User: The target is an HTH domain-containing protein from Lachnospiraceae.

Target sequence: MDDLRNILPTGKSNAISARELAAKIGVSDRVLRDIVTEDRVKGIVICSSSAGYYLPANKDEIREFCNFMEKRAKHSFIAIQSALRALGEVEGQQTFIP

Starting minibinder sequence: SRKEFKSIEELLAYFIEEFGKGIGEEYKTYVDEVAGVLKDLYEEYPNNKYIQVFALDIIKNADDFKEFGPDDIEEIFKEVFAQ

Predicted complex (target, then binder):
């Protein structure tokens, strides 16, 4: 009902930063991140970049969003590898020597 | 050698400096936004030792991470490290 579709600019070149968007709608950065996540779950295509958030202007930007989500999933996999390494370093402090 | 931080404030100061160096001064607002994500994660998960690991991973992979919004970065951590 109340979602970012009526607030966000259209097109990548018009992206609004998270901090500016949060200020514009009167919420904290933390609450804004929750709203973006919730709206995406509702099926709203909200594109993002380091410059901020925007609605897709055309089919190419929708395709870019799909590629973006695939890349995000790849980085979750990379983060899992770092967690496994950190776990191994903690366990490596044990005195057990085979 | 492994980097060790005595406080969240020390980690955030290091992160802002190193991530900012990695992606450039034009990204200053974004660097602050991502540092805010790390601070909020620390407050939500104060005993999670992986926040430091994640911060270092972001610095190491800065060119990839700069393609994500701050919410995306938070969600990556929650999917992988928050249990």
């Amino acid at each position: 009902m109340d979602d970012l579709r009526n607030i966000l600019p259209t097109g990548k070149s018009n992206a609004i930063s998270a901090r500016e968007l949060a200020a514009k709608i009167g919420v904290s950065d933390r609450v804004l991140r929750d709203i973006v996540t919730e709206d995406r779950v509702k099926g709203i295509v909200i594109c993002s970049s380091s410059a901020g958030y925007y609605l897709p202007a055309n089919k190419d930007e929708i395709r870019e969003f799909c590629n973006f989500m695939e890349k995000r999933a790849k980085h979750s996999f990379i983060a899992i590898q770092s967690a496994l390494r950190a776990l191994g370093e903690v366990e490596g402090q044990q005195t057990f020597i085979p | 050698s492994r980097k060790e931080f005595k406080s969240i404030e020390e980690l955030l100061a290091y992160f802002i400096e190193e991530f900012g160096k990695g992606i450039g001064e034009e990204y200053k607002t974004y660097v602050d936004e991502v540092a805010g994500v790390l601070k909020d994660l620390y407050e939500e998960y104060p005993n999670n030792k992986y926040i430091q690991v994640f911060a270092l991973d972001i610095i190491k992979n800065a060119d990839d991470f700069k393609e994500f919004g701050p919410d995306d970065i938070e969600e990556i951590f929650k999917e992988v490290f928050a249990q």

Expert: All structures and effects on binding described here are computed predictions, not laboratory measurements.

User: The first trial is D71→I in binder helix 5. D71 lies against target R33, V36 and Y53, forms a salt bridge with R40 and hydrogen-bonds to Y53. Is the mutation predicted to favour binding?

Expert: Yes, it is favourable in the prediction and enters the parent sequence. I71 gives up those polar bonds but still rests on target R33, V36 and Y53, while binder E75 gains a salt bridge to target R72. A branched hydrocarbon probably suits this partly nonpolar patch better than a charge does.

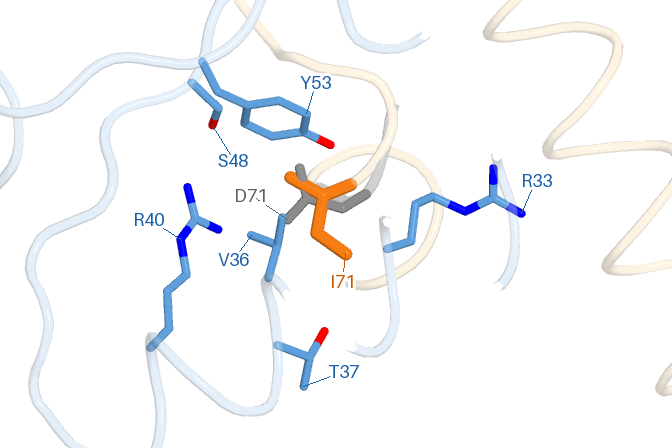
Binder D71→I near target R33, V36, R40 and Y53, with the old side chain gray, the new one orange and target residues blue. The close-ups each come from a single predicted structure, whose polar contacts are dashed; only those that persist from model to model count as bonds in the text.

User: Binder Y27, in a loop, touches target S50. Does Y27→R push the modelled affinity up or down?

Expert: Up, so R27 joins the parent sequence. It hydrogen-bonds to target S50, and that polar contact may suit a loop serine better than a ring does. A few contacts disappear elsewhere, including the salt bridge from binder D72 to target R40.

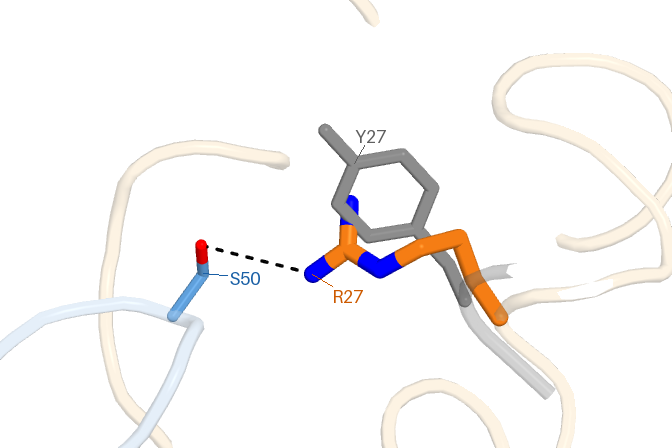
Binder Y27→R beside target S50.

User: E74, in binder helix 5, leans on target R33 and forms a salt bridge with it. Should E74→D be considered a gain-of-binding mutation?

Expert: No, it is predicted to lose a great deal of binding, and E74 stays. D74 still touches target R33, but the salt bridge is gone. Aspartate is one carbon shorter and probably cannot place its charge as well.

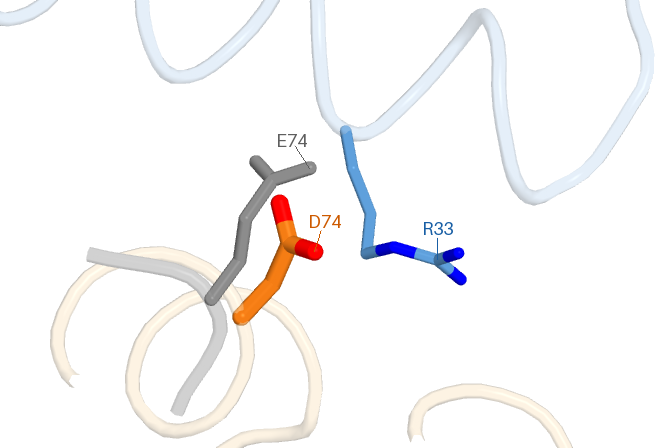
Binder E74→D beside target R33.

User: Y42, in binder helix 2, has no consistent contact with the target. Does Y42→F make the binder less sticky?

Expert: Yes, less sticky in the prediction, so Y42 stays. F42 has no lasting contact either, though binder Y30 and K66 lose touch with target S50. The effect may be indirect, as the contacts at position 42 do not explain it.

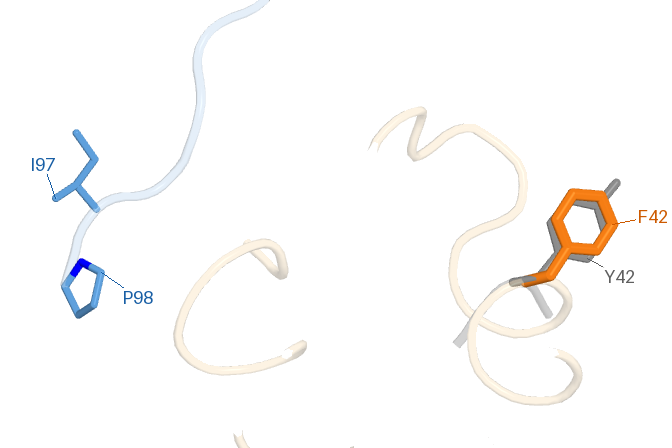
Binder Y42→F with target I97 and P98.

User: E33, in binder helix 2, sits against target A18 and R19 and hydrogen-bonds to the R19 backbone. What is the net effect of E33→Y?

Expert: A large net loss of predicted binding, and the mutation is dropped. Y33 touches target A18, R19 and now D29, but lacks the backbone hydrogen bond. That bond seems to be worth more than the added surface.

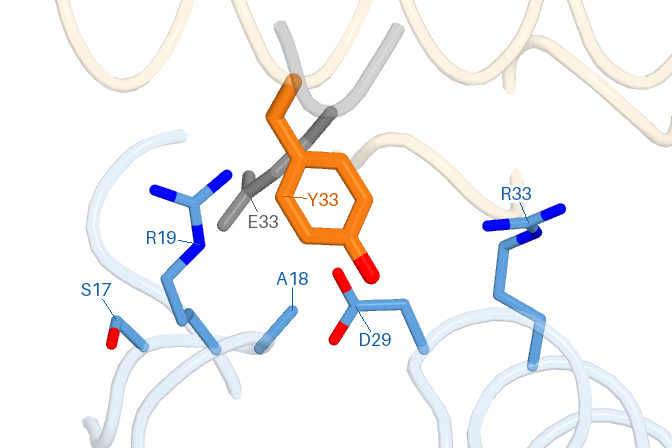
Binder E33→Y among target A18, R19 and D29.

User: D72, in binder helix 5, hydrogen-bonds to target S48, touches target F68 and R72, and forms a salt bridge with that arginine. What affinity change is expected for D72→S?

Expert: A steep decrease is expected, so D72 remains. S72 only grazes target S48 and R72. Serine is uncharged and probably too short to link them.

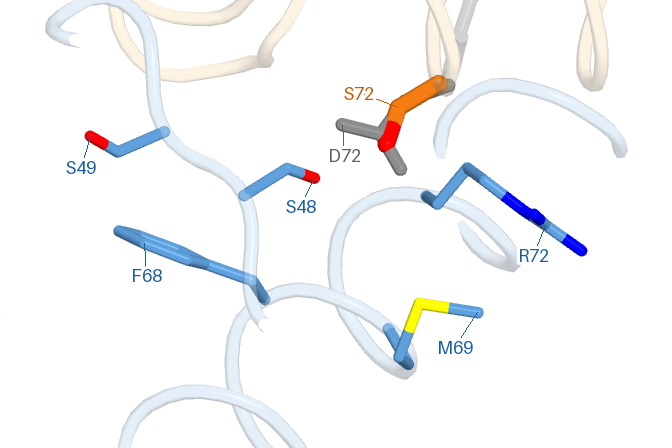
Binder D72→S with target S48, F68 and R72.

User: Back at binder E33, which contacts target A18 and R19, is E33→R a favourable change?

Expert: No, it is predicted to be highly unfavourable and is not kept. The new arginine finds no stable partner, the binder shifts, and binder D40 loses its contacts with target R30 and R33. As with tyrosine, the backbone hydrogen bond is lost, and a positive charge near target R19 may add repulsion.

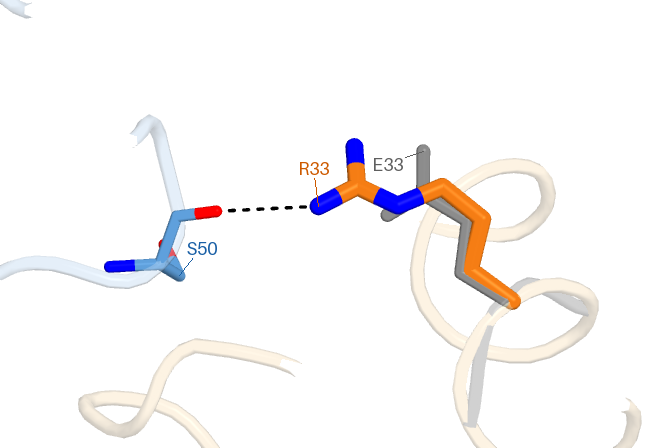
Binder E33→R with target S50, the old binder overlaid on the new pose.

User: Y50, in binder helix 3, rests on target L87. Does Y50→I move affinity up or down?

Expert: Far down, as modelled, so Y50 stays. I50 still touches target L87, and the local contacts do not explain the drop. Farther off, binder E33 lets go of target R19 and binder D40 of target R30, which suggests a change in how the binder sits.

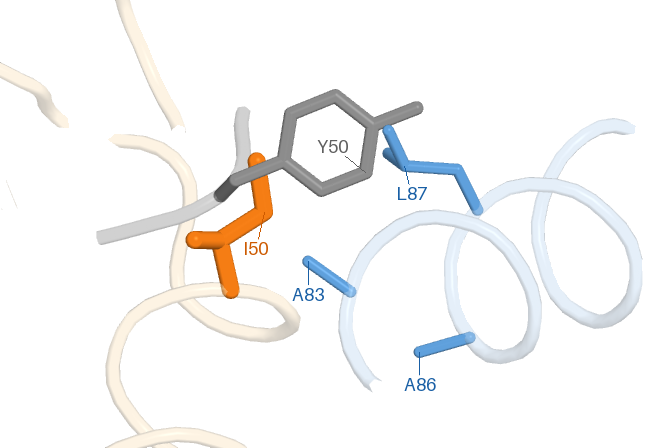
Binder Y50→I near target A83, A86 and L87.

User: Q52, also in binder helix 3, makes no persistent contact with the target. Does Q52→A count as a gain in binding?

Expert: No, predicted binding falls sharply, and Q52 is retained. The variant cannot be placed on the target with confidence. Interface contacts offer no reason, though the glutamine might support the binder's own structure.

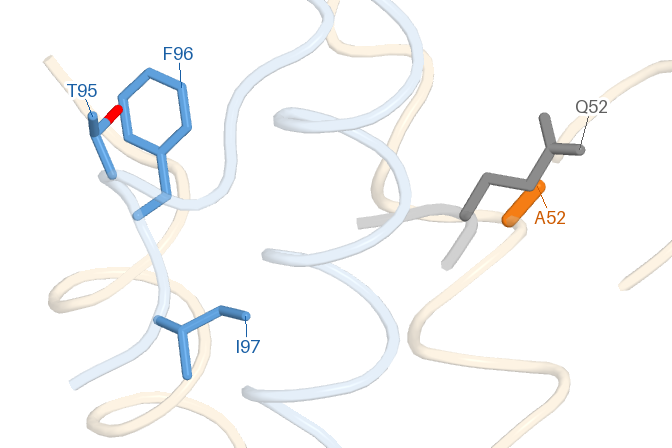
Binder Q52→A with target T95, F96 and I97.

User: Binder I71 nestles against target R33, V36 and Y53. With I71→W, does the binder become less sticky?

Expert: Yes, it is computed to be much less sticky, so I71 stays. No reliable bound arrangement emerges. Since isoleucine improves on aspartate here, the site seems to welcome a nonpolar group but lack room for tryptophan.

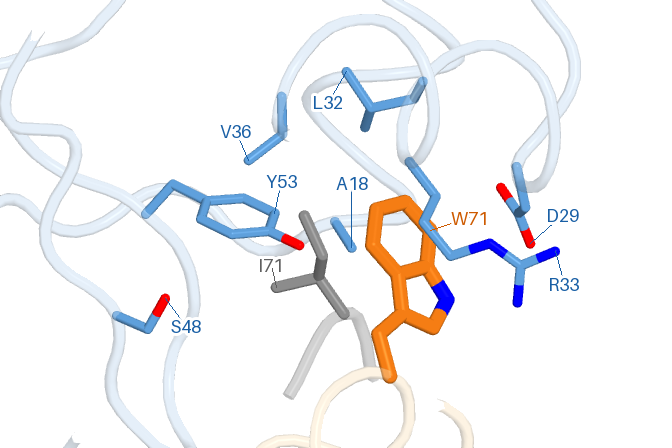
Binder I71→W among target L32, R33, V36 and Y53.

User: Binder E74 still has its salt bridge to target R33. What is the net effect of altering the parent sequence with E74→K?

Expert: A heavy net loss of modelled binding, and the mutation is discarded. The binder's position becomes uncertain. Lysine would face target R33 with a like charge, and together with the aspartate result this suggests that both negative charge and reach matter.

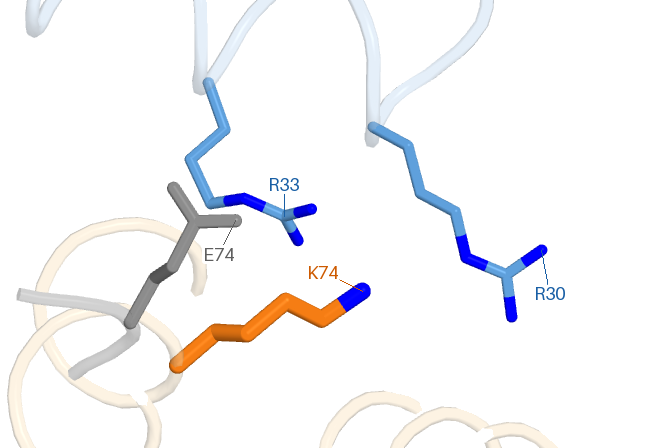
Binder E74→K near target R30 and R33.

User: Binder F68, in the loop before helix 5, lies against the target's own F68, K71, R72 and H75. What is the expected affinity change for F68→Y?

Expert: An increase is expected, and Y68 goes into the parent sequence. Its ring leaves target K71 but stays against target F68, R72 and H75, and a hydrogen bond to H75 appears. The hydroxyl probably adds a polar anchor while preserving most of the aromatic fit.

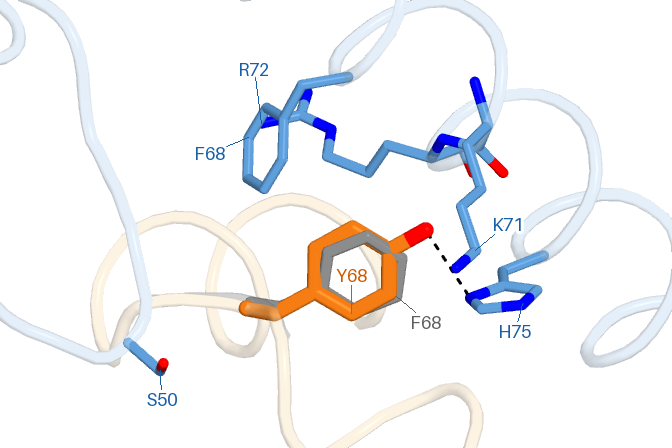
Binder F68→Y against target F68, K71, R72 and H75.

User: Binder Y68 now touches target F68 and R72 and bonds to H75. Is Y68→H favourable for binding?

Expert: No, the prediction is strongly unfavourable, so Y68 remains. There is no dependable model of this complex. Histidine's smaller, more polar ring probably fills the site less well than phenylalanine or tyrosine.

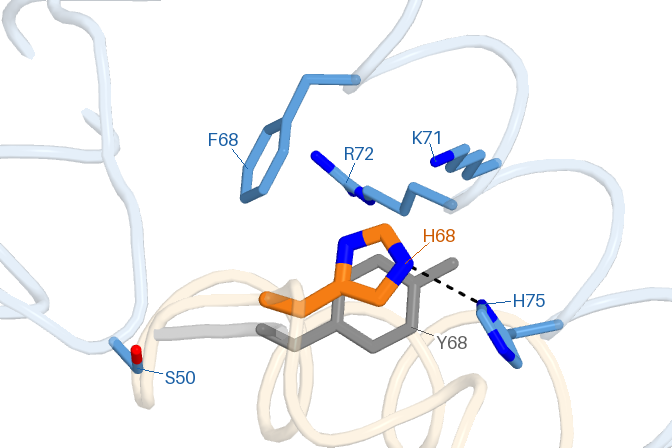
Binder Y68→H with target F68, K71, R72 and H75.

User: F81, in binder helix 5, only brushes target A83. Does F81→L send affinity up or down?

Expert: Neither direction, it seems: predicted binding is about the same, and the parent sequence keeps F81. L81 has no regular target contact. Binder Q83 gains a contact with target I80, while binder V80 loses one with target S76. Position 81 appears to be peripheral.

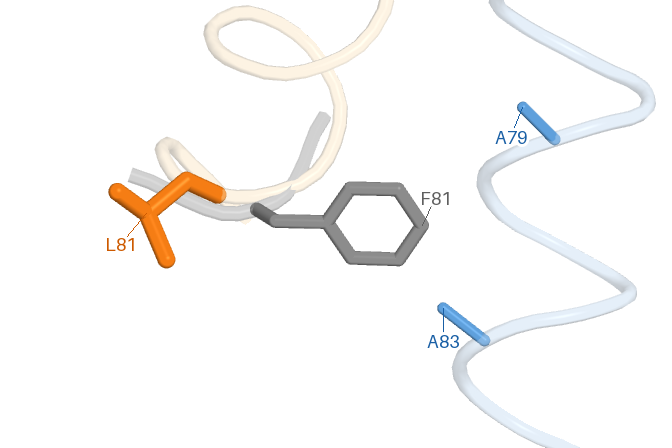
Binder F81→L near target A79 and A83.

User: I76, in binder helix 5, touches target R72. Should I76→M be considered a gain-of-binding mutation?

Expert: Yes, it gains binding in the prediction and is carried forward. M76 keeps the contact with target R72 and also reaches H75. Its longer, flexible side chain probably follows the target helix more closely.

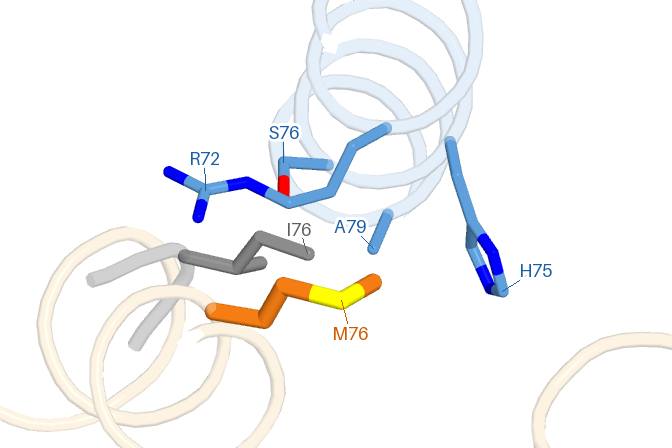
Binder I76→M alongside target R72, H75, S76 and A79.

User: V37, in binder helix 2, presses against target R33. Does V37→E leave the binder less sticky?

Expert: Yes, far less sticky as predicted, so V37 stays. The variant has no trustworthy placement on the target. Glutamate could in principle pair with arginine, but this spot may need a compact nonpolar group, and binder D40 and E74 already supply target R33 with negative charge.

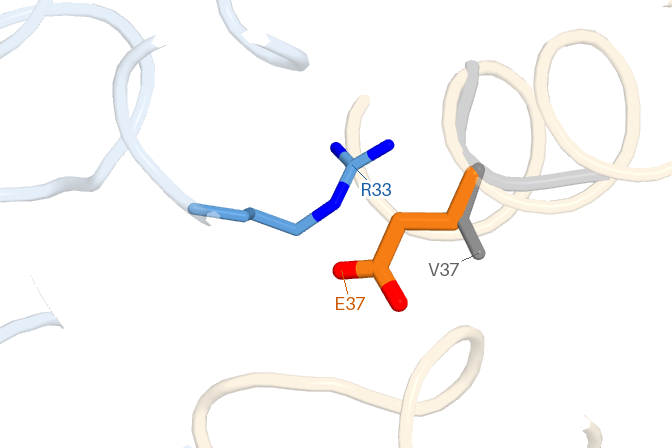
Binder V37→E beside target R33, the variant overlaid on the earlier design's pose.

User: Binder D72 still bonds to target S48 and R72 and touches target F68. What is the net effect of D72→E?

Expert: A net loss in computed binding, so D72 is kept. E72 preserves the hydrogen bond to target S48 and the contacts with target F68 and R72, but loses the salt bridge. The extra carbon probably moves the charge out of position.

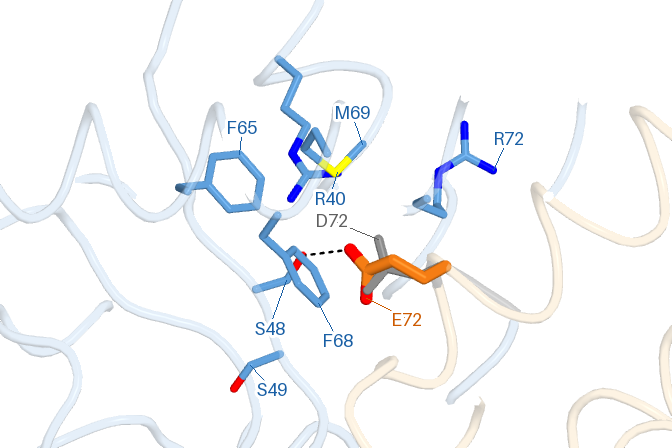
Binder D72→E among target R40, S48, F68 and R72.

User: At that same binder aspartate, between target S48, F68 and R72, what affinity change is expected for D72→W?

Expert: A large predicted decrease, leaving the parent sequence unchanged. No convincing binding mode is found. Tryptophan removes the charge and probably crowds the site. Taken with serine and glutamate, it suggests that both the charge and the length of aspartate matter.

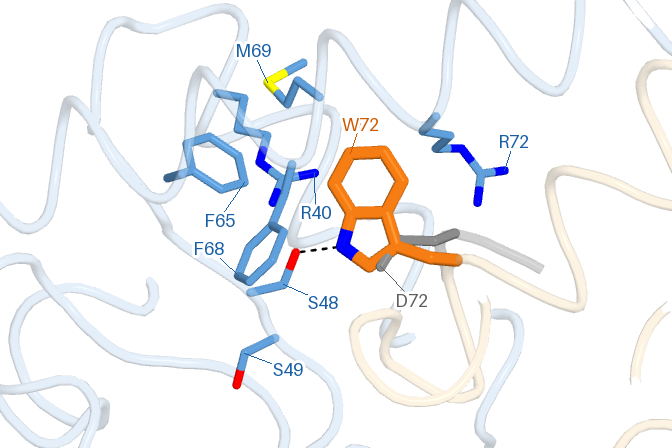
Binder D72→W among target R40, S48, F68 and R72.

User: Which design is best overall?

Expert: The one carrying Y27→R, F68→Y, D71→I and I76→M. It is predicted to bind far better than the starting design, and its interface is modelled with confidence.

Final sequence: SRKEFKSIEELLAYFIEEFGKGIGEERKTYVDEVAGVLKDLYEEYPNNKYIQVFALDIIKNADDFKEYGPIDIEEMFKEVFAQ

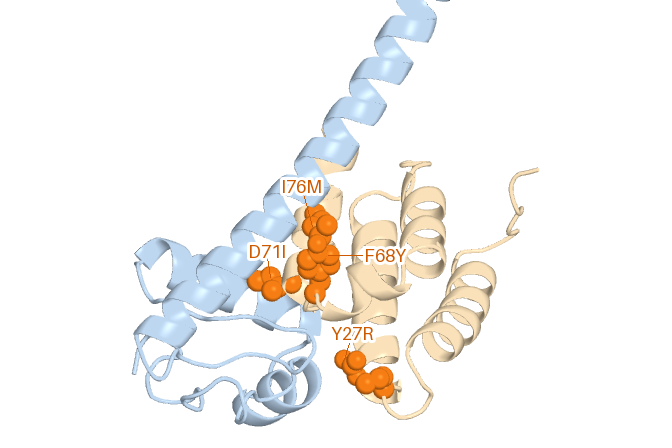
The whole final complex, with the target pale blue, the binder pale orange and the side chains that differ from the start as orange spheres.

User: What does this target want from a binder?

Expert: The predictions favour well-placed acids facing the target's arginines, with closely fitting nonpolar groups beside them. Binder helix 5 and the preceding loop carry much of the interface. They do best with tyrosine at 68 to bond to target H75, a medium-sized hydrophobe such as isoleucine at 71 against target V36 and Y53, and methionine at 76 to span target R72 and H75. The acids are not interchangeable: position 72 prefers the short aspartate for target S48 and R72, while 74 prefers the longer glutamate for target R33.

In binder helix 2, the predictions favour E33 at the backbone of target R19 and nonpolar V37 against target R33. Binder R27 supplies a hydrogen bond to target S50. Binder D40, E75 and E79 form further salt bridges, and V80 covers target A79 and I80, though no trial tests these positions.

The predictions argue against reversing the charge at binder positions 33 or 74, putting an acid at 37, placing bulky rings at 33, 71 or 72, or shrinking the ring at 68. They also favour keeping binder Y42, Y50 and Q52, whose tested replacements lower predicted binding for reasons their own target contacts do not reveal.